The target is a bacterial steroid delta-isomerase, with the sequence: MTAIDPATASALDPATIVQRQLDAYNARDLDALLATYALDARQFAHPATLLASGAADLRARMAQRFAEPNLHARLLQRVVMGNIVIDHEEVTRTFPEGAGRVDMVVIYEVVDGKIQSASAQVSNQRLDAA

The starting nanobody, numbered sequentially along its chain, is: EVQLVESGGGVVQPGGSLRLSCAASGFTFGLYALYWYRQAAGIERELIASIDDDGLTNYVDSVKGRFTISRDNSENTMYLQMNSLRAEDTGLYYCAAASNANLRPKGVKIDYWGQGTLVTVSS

In silico complex, binder last:
Amino acid sequence: MTAIDPATASALDPATIVQRQLDAYNARDLDALLATYALDARQFAHPATLLASGAADLRARMAQRFAEPNLHARLLQRVVMGNIVIDHEEVTRTFPEGAGRVDMVVIYEVVDGKIQSASAQVSNQRLDAA
Amino acid sequence: EVQLVESGGGVVQPGGSLRLSCAASGFTFGLYALYWYRQAAGIERELIASIDDDGLTNYVDSVKGRFTISRDNSENTMYLQMNSLRAEDTGLYYCAAASNANLRPKGVKIDYWGQGTLVTVSS
């Protein structure tokens, strides 16, 4: 266990870790994004459909997502409760039907300064006007 | 070699239920959007349900509330639970997959097709 000083404690804060993940996602910085996740972290579609398990799966999934031309996640609300962070986002996507948006709620579990799991509910797909 | 193999088709009475499965291999299943198409005799193959790589589902109006699409990425399998079946649901049911890397404003470009499983709804 490393010594804890105020700057290190702030850097390990669950909300700081999840914000770093969001910033990396919006910057399409794959290395920075993966650095916020535990090596054995898992992603789910709520409640329990496994989407990705471990660093290799996460990298492949995010690399494909980062290839989208208009990808952006806009944070609308954040709730922090201990090591749980819940983000409500509007995400700009490119769908087969065209450019559009979805609503997402993501529940992050942060353990030892890393995201150990992320469970998301995606809904309300809507296409942008042409 | 990519394979999509449908199963679970059969003969059922109106009002009955069937569960179709689509077992996938030869590609990274979790990166793909998945689709069920239906083809009745003399009609073009029609999209009836989709589930994307995030788990977002969509249905055509004729099956909403009766059919449920789902996926199990740990088993590389997609499902279609079909309830309250009607005679007009009779047809060949195909699973299909398309990569999100193939983003197109003109609609879905299917990368892989299954061979189909027959569903017959008759009394």
């Amino acid at each position: 266990m490393t010594a804890i000083d105020p700057a290190t404690a702030s850097a390990l804060d669950p909300a700081t870790i999840v914000q770093r993940q969001l910033d990396a996602y919006n910057a399409r910085d794959l290395d920075a994004l993966l650095a916020t996740y535990a090596l054995d972290a898992r992603q789910f579609a709520h409640p329990a459909t496994l989407l990705a398990s471990g660093a290799a799966d996460l990298r492949a999934r995010m690399a494909q997502r980062f290839a989208e031309p208009n990808l952006h996640a806009r944070l609308l609300q954040r709730v922090v409760m201990g090591n749980i962070v819940i983000d409500h986002e509007e995400v700009t996507r490119t769908f087969p039907e065209g450019a559009g948006r979805v609503d997402m709620v993501v529940i992050y579990e942060v353990v030892d300064g890393k995201i150990q799991s992320a469970s998301a509910q995606v809904s309300n797909q809507r296409l942008d006007a042409a | 070699e990519v394979q999509l193999v449908e199963s679970g088709g059969g003969v059922v009475q109106p009002g009955g239920s069937l569960r179709l499965s689509c077992a996938a291999s030869g590609f990274t299943f979790g990166l793909y959007a998945l689709y069920w198409y239906r083809q009745a005799a003399g009609i073009e193959r029609e999209l009836i349900a989709s589930i994307d790589d995030d788990g977002l589902t969509n249905y055509v109006d004729s099956v909403k509330g009766r059919f449920t699409i789902s996926r199990d990425n740990s088993e590389n399998t997609m499902y279609l639970q079909m309830n309250s079946l009607r005679a007009e649901d009779t047809g060949l049911y195909y699973c299909a997959a398309a990569s999100n890397a193939n983003l197109r404003p003109k609609g879905v470009k299917i990368d892989y097709w299954g061979q189909g499983t027959l569903v017959t709804v008759s009394s």

All structures and outcomes described here come from computational prediction, and none has been measured in an experiment.

The first variant carries Leu56→Ile in CDR2, and its predicted binding is weaker than that of the starting design. Leucine rests against the target's Val122, Ser123 and Gln125, whereas the isoleucine variant cannot be placed on the target reliably. Branching nearer the backbone may suit this surface poorly, but there are no dependable new contacts to support that inference.

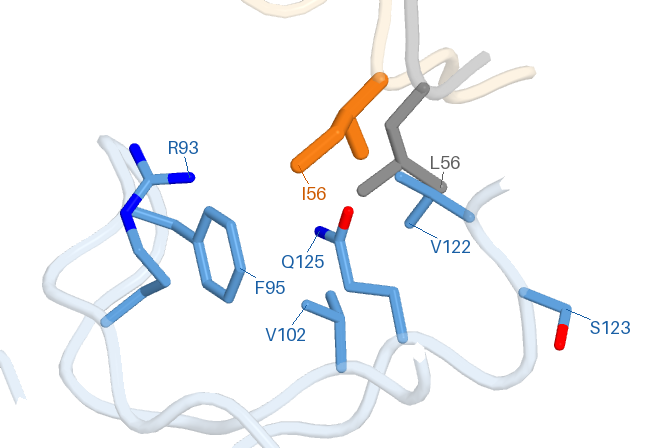
Leu56→Ile, with the old side chain in gray, the new one in orange, and target residues including Val122, Ser123 and Gln125 in blue. In every panel, a dashed line is a polar contact in that particular model; the description keeps to bonds found in a majority of the models.

With Asn58→Arg in CDR2 and Asn100→Tyr in CDR3, computed binding goes up. Arginine keeps the hydrogen bond to the target's Gln125 and also packs against that residue. Tyrosine retains contact with the target's Gln64 while reaching Phe95 and Pro96, natural partners for an aromatic ring. The binder's Ala33 and Tyr35 also pick up the target's Pro96 and Glu97, respectively. Either substitution could account for the gain, and both enter the working design.

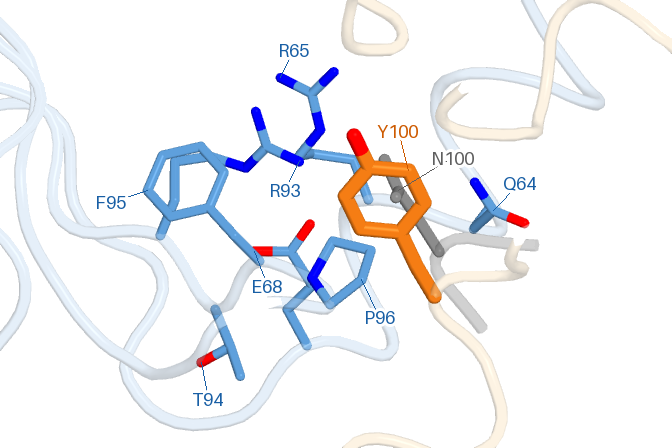
Asn100→Tyr beside the target's Gln64, Phe95 and Pro96.

Arg58→Leu is predicted to destabilize the complex greatly. Leucine cannot form arginine's hydrogen bond and only grazes the target's Gln125 and Glu97. The binder shifts, and its Ala33 and Tyr35 lose their new contacts, suggesting that a long polar side chain at position 58 helps to seat it.

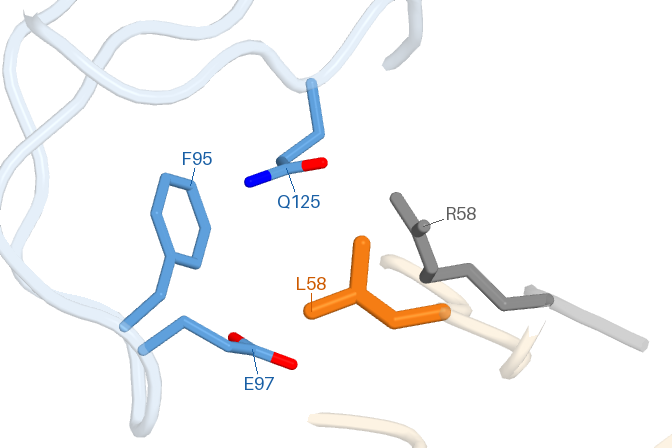
Arg58→Leu near the target's Phe95, Glu97 and Gln125.

Pairing Leu31→Ser in CDR1 with Lys106→Arg in CDR3 makes predicted binding much weaker. Leu31 lies against Arg61 and Gln64 on a target helix and hydrogen-bonds to Gln64 through its backbone; the smaller serine keeps only the packing with Gln64. Neither residue at position 106 touches the target consistently, so the loss of leucine is the likelier cause, although it is not tested alone.

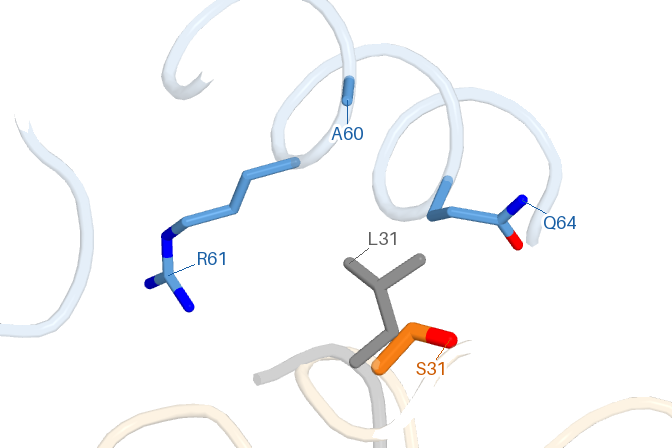
Leu31→Ser beside the target's Ala60, Arg61 and Gln64.

When Asp53→Val and Arg58→Ser are made together in CDR2, computed binding goes down sharply. Valine preserves the backbone hydrogen bond to the target's Arg61 but has no charge to sustain the salt bridges with Arg65 and Arg93. Serine scarcely reaches the target's Gln125, which arginine engages directly. Both losses could contribute.

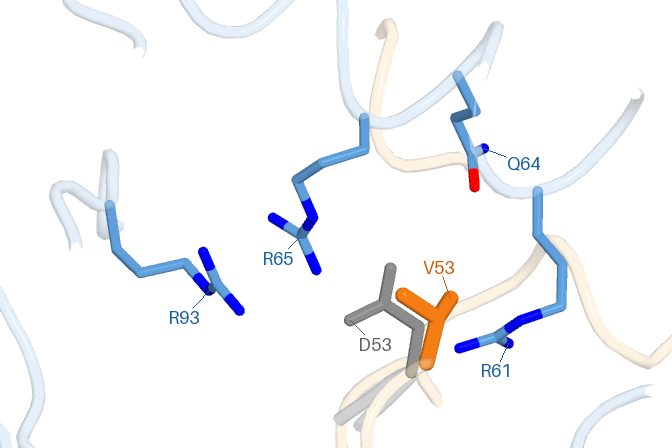
Asp53→Val among the target's Arg61, Arg65 and Arg93.

Asp53→Tyr on its own gives much weaker predicted binding. The ring packs along the target's Arg61, Gln64 and Arg65, and the tyrosine hydrogen-bonds to the backbone of Arg65, but the aspartate's salt bridges vanish and the binder moves. Added packing apparently cannot replace a negative charge in this cluster of arginines.

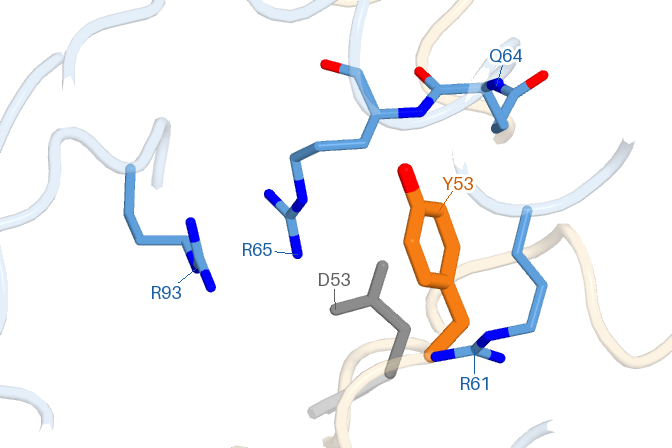
Asp53→Tyr with the target's Arg61, Gln64, Arg65 and Arg93.

A variant combining Asp53→Ser with Ser99→Glu in CDR3 is predicted to destabilize the complex substantially. Ser53 keeps the backbone hydrogen bond to the target's Arg61 and forfeits the salt bridges. Position 99 merely trades a marginal contact with the target's Pro96 for one with Gln64, so the relocated negative charge finds no arginine. This again points to a need for charge at position 53.

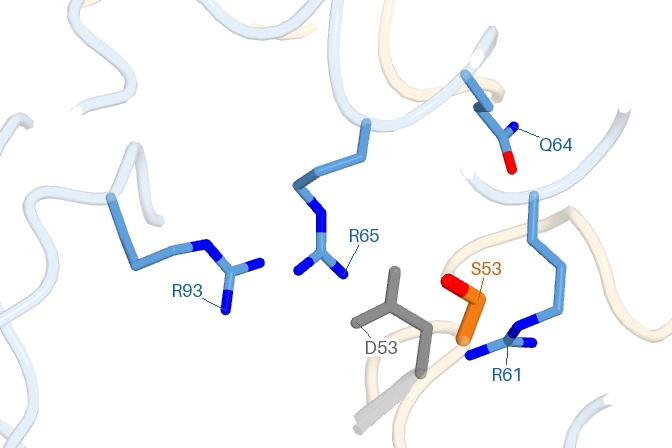
Asp53→Ser near the target's Arg61, Arg65 and Arg93.

Gly55→Met in CDR2, together with the reversion Tyr100→Asn, makes predicted binding stronger. Methionine supplies a flexible nonpolar side chain against the target's Ala45, which glycine hardly reaches. Asn100 gives up the target's Phe95 and Pro96, but contacts Gln64 and Glu68 and hydrogen-bonds to the Gln64 backbone. The binder resettles: its Ala33 and Tyr35 disengage, its Asp52 forms a salt bridge with the target's Arg93, and its framework Leu47 meets the target's Pro96. Their separate effects are unknown, and both substitutions pass into the working design.

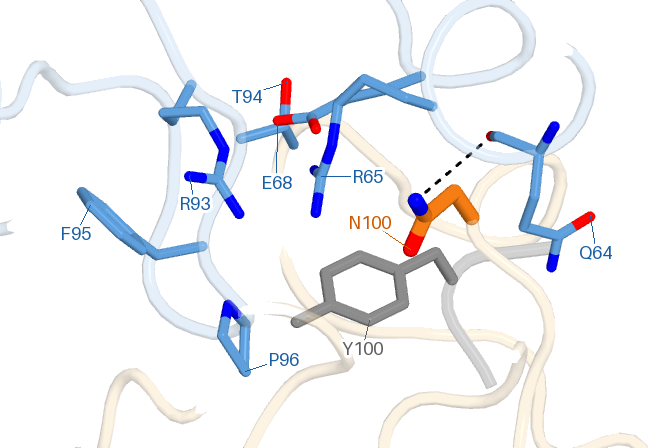
Tyr100→Asn beside the target's Gln64, Glu68, Phe95 and Pro96.

Computed binding goes down with Leu56→Asn. In the working design, leucine covers the target's Phe95, Val122 and Gln125. Asparagine hydrogen-bonds to Gln125 but leaves the two hydrophobic residues, and the binder's Asp54 loses its salt bridge to the target's Arg93. Nonpolar packing in leucine's particular shape seems to matter more here than the added hydrogen bond.

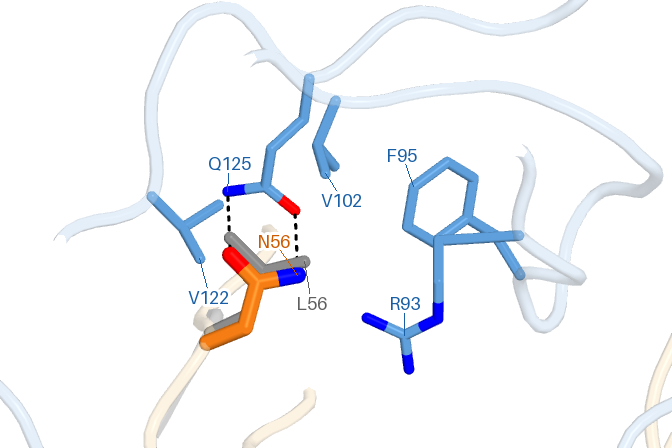
Leu56→Asn near the target's Phe95, Val122 and Gln125.

For Leu31→Tyr with Leu103→Trp in CDR3, predicted binding is weaker. Tyr31 stays on the target helix and hydrogen-bonds to the target's Asp57, but lacks the backbone bond to Gln64. Trp103 touches the target's Pro69 in place of Glu68 and Thr94, and the backbone hydrogen bond between the binder's Gly107 and the target's Pro96 disappears. One or both larger rings may disturb the seating of the loops.

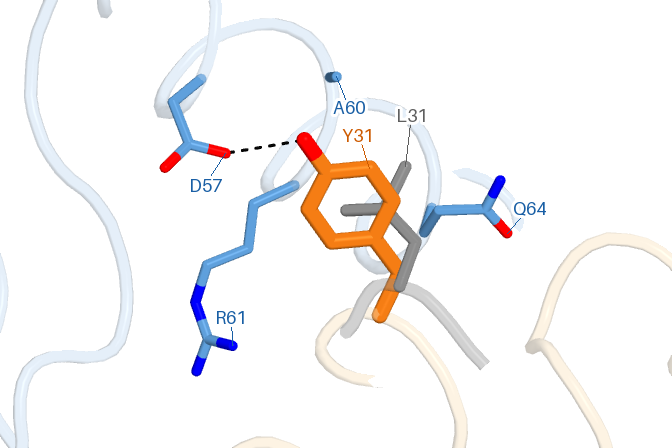
Leu31→Tyr with the target's Asp57, Ala60, Arg61 and Gln64.

Arg58→Phe and Ser99→Asn are jointly predicted to destabilize the complex. Arg58 by now packs against the target's Phe95 and Gln125, hydrogen-bonds to Gln125 and forms a salt bridge with Glu97; the uncharged ring simply leans on Glu97. Asn99 gains a hydrogen bond to the target's Gln64, while the binder's Asn100 and Gly107 lose their hydrogen bonds to the target. The result fits a preference for arginine at position 58 without isolating it.

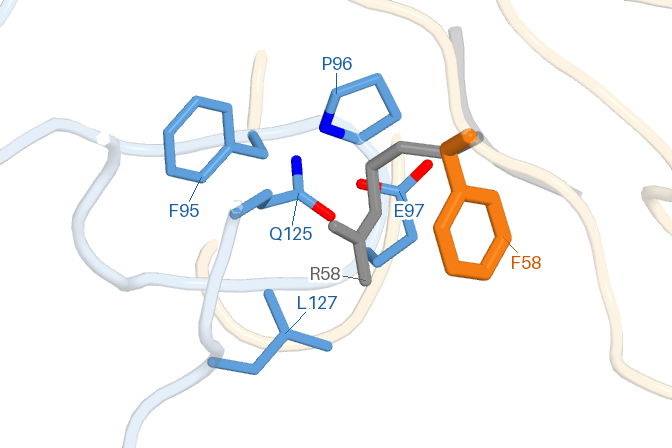
Arg58→Phe beside the target's Phe95, Glu97 and Gln125.

With Leu31→Tyr and Asn100→Asp, computed binding goes down. Tyr31 again exchanges its backbone bond to the target's Gln64 for a bond to Asp57. Asp100 loses asparagine's hydrogen bond and pairs with the target's Arg65, but the binder's Asp54 gives up that same partner. The new carboxylate also lies near the target's Glu68, where repulsion may offset any benefit.

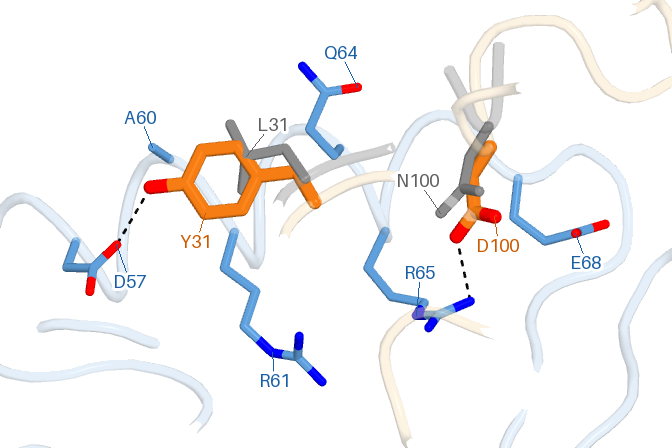
Asn100→Asp and Leu31→Tyr with the target's Asp57, Gln64, Arg65 and Glu68.

Pro105→Tyr in CDR3 leads to weaker predicted binding. Proline only brushes the target's Glu97, Gly98 and Ala99, and tyrosine only brushes Gly98, so the contacts do not explain the result. Proline's rigidity may help to shape the loop.

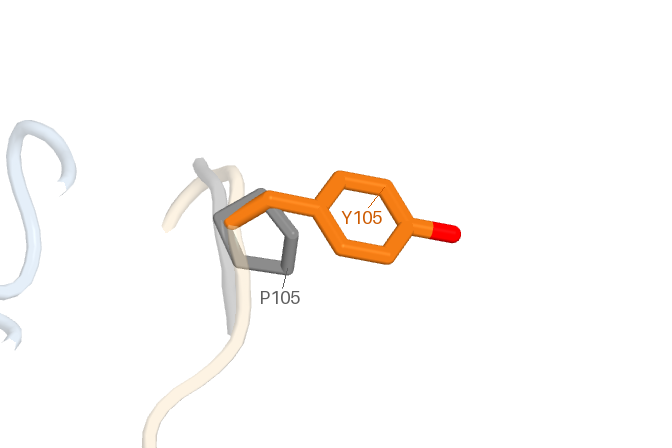
Pro105→Tyr, with no target residue near enough to be drawn.

Combining Leu31→Val with Leu56→Asn is predicted to destabilize the complex. Valine still lies against the target's Ala60 and Arg61 and touches Gln64, but the backbone hydrogen bond is absent. Asn56 retains the target's Val122 and Gln125 while losing Phe95. Because Leu56→Asn is unfavorable alone, the effect of valine remains uncertain.

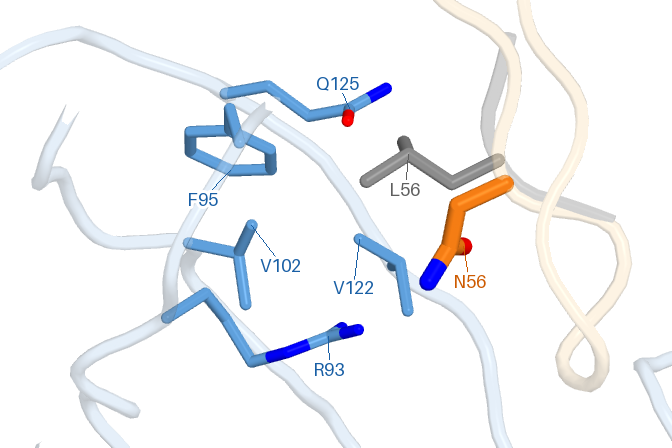
Leu56→Asn alongside the target's Phe95, Val122 and Gln125.

Asp52→Ile in CDR2 with Asn100→Gln sends computed binding down steeply. Isoleucine replaces the salt bridge to the target's Arg93 with packing against Phe95, and the longer glutamine loses the hydrogen bond to the target's Gln64 backbone. The binder's Asp53 takes up Arg93 but loses its backbone bond to the target's Arg61, while the binder's Asp54 parts from the target's Arg65. The cost may reflect disruption across this polar network.

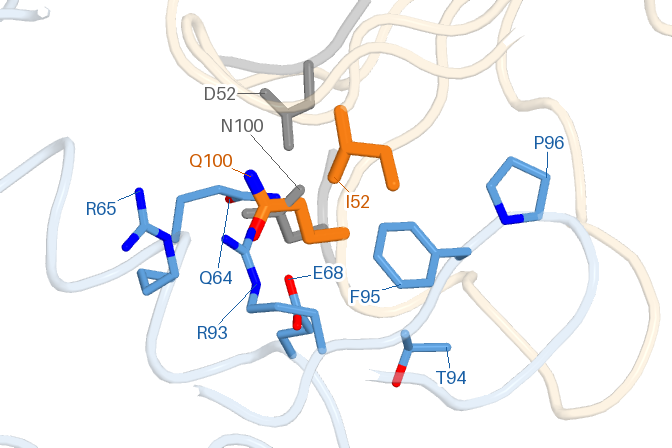
Asn100→Gln and Asp52→Ile near the target's Gln64, Arg65, Arg93 and Phe95.

Ala33→Arg in CDR1 is predicted to stabilize the complex. Alanine has no lasting contact with the target, whereas arginine reaches the target's Glu68 and forms a salt bridge. That pairing appears to outweigh both the nearby positive charges of the target's Arg65 and Arg93 and the loss of contacts from the binder's Asp54 and Leu56 to the target's Arg65 and Phe95, respectively. Arg33 joins the working design.

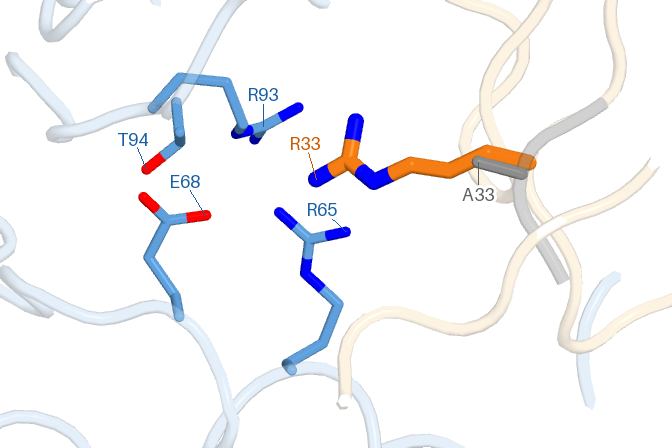
Ala33→Arg among the target's Arg65, Glu68 and Arg93.

The best design overall carries Ala33→Arg, Gly55→Met and Asn58→Arg. Its predicted binding is much stronger than that of the starting nanobody, and its interface is modelled with confidence. Its sequence is: EVQLVESGGGVVQPGGSLRLSCAASGFTFGLYRLYWYRQAAGIERELIASIDDDMLTRYVDSVKGRFTISRDNSENTMYLQMNSLRAEDTGLYYCAAASNANLRPKGVKIDYWGQGTLVTVSS

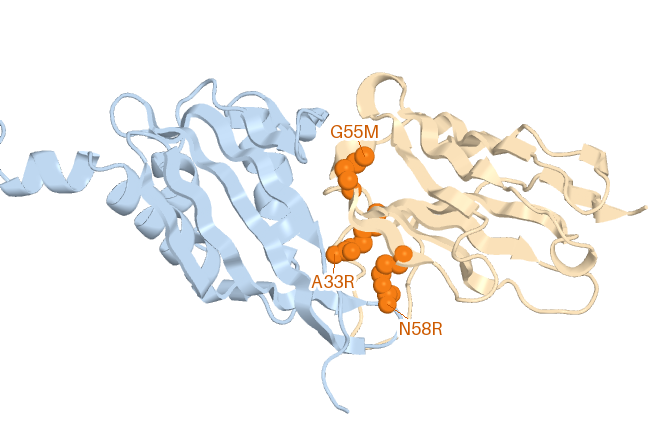
The final complex, with the target in pale blue, the binder in pale orange, and the side chains that differ from the start as orange spheres.

For this target, the predictions favor a binder with carefully placed charges of both signs. Aspartates at binder positions 52, 53 and 54 meet the target's cluster of Arg61, Arg65 and Arg93, with the clearest evidence for Asp53. Arginines at binder positions 33 and 58 reach the target's Glu68 and Glu97, and Arg58 also lies against the target's Phe95 and Gln125.

Around these charges, the favored packing is largely aliphatic: Leu31 on the target helix, Met55 on the target's Ala45, Leu56 on its Val122 and Gln125, and Leu103 on its Glu68, Pro69 and Thr94. A short neutral amide, Asn100, bonds to the target's Gln64 backbone, while the binder's Leu47, Gly107 and Val108 gather around the target's Pro96. The preferences at positions 31, 52, 55, 100 and 103 rest on paired substitutions and are less secure, and position 54 is untested.

The predictions argue against removing the charge at position 53, placing a hydrophobic residue at 58, exchanging Leu56 for isoleucine or asparagine, or replacing Pro105 with tyrosine. Larger rings and extra hydrogen bonds are generally disfavored here when they come at the expense of established salt bridges, backbone hydrogen bonds or leucine packing.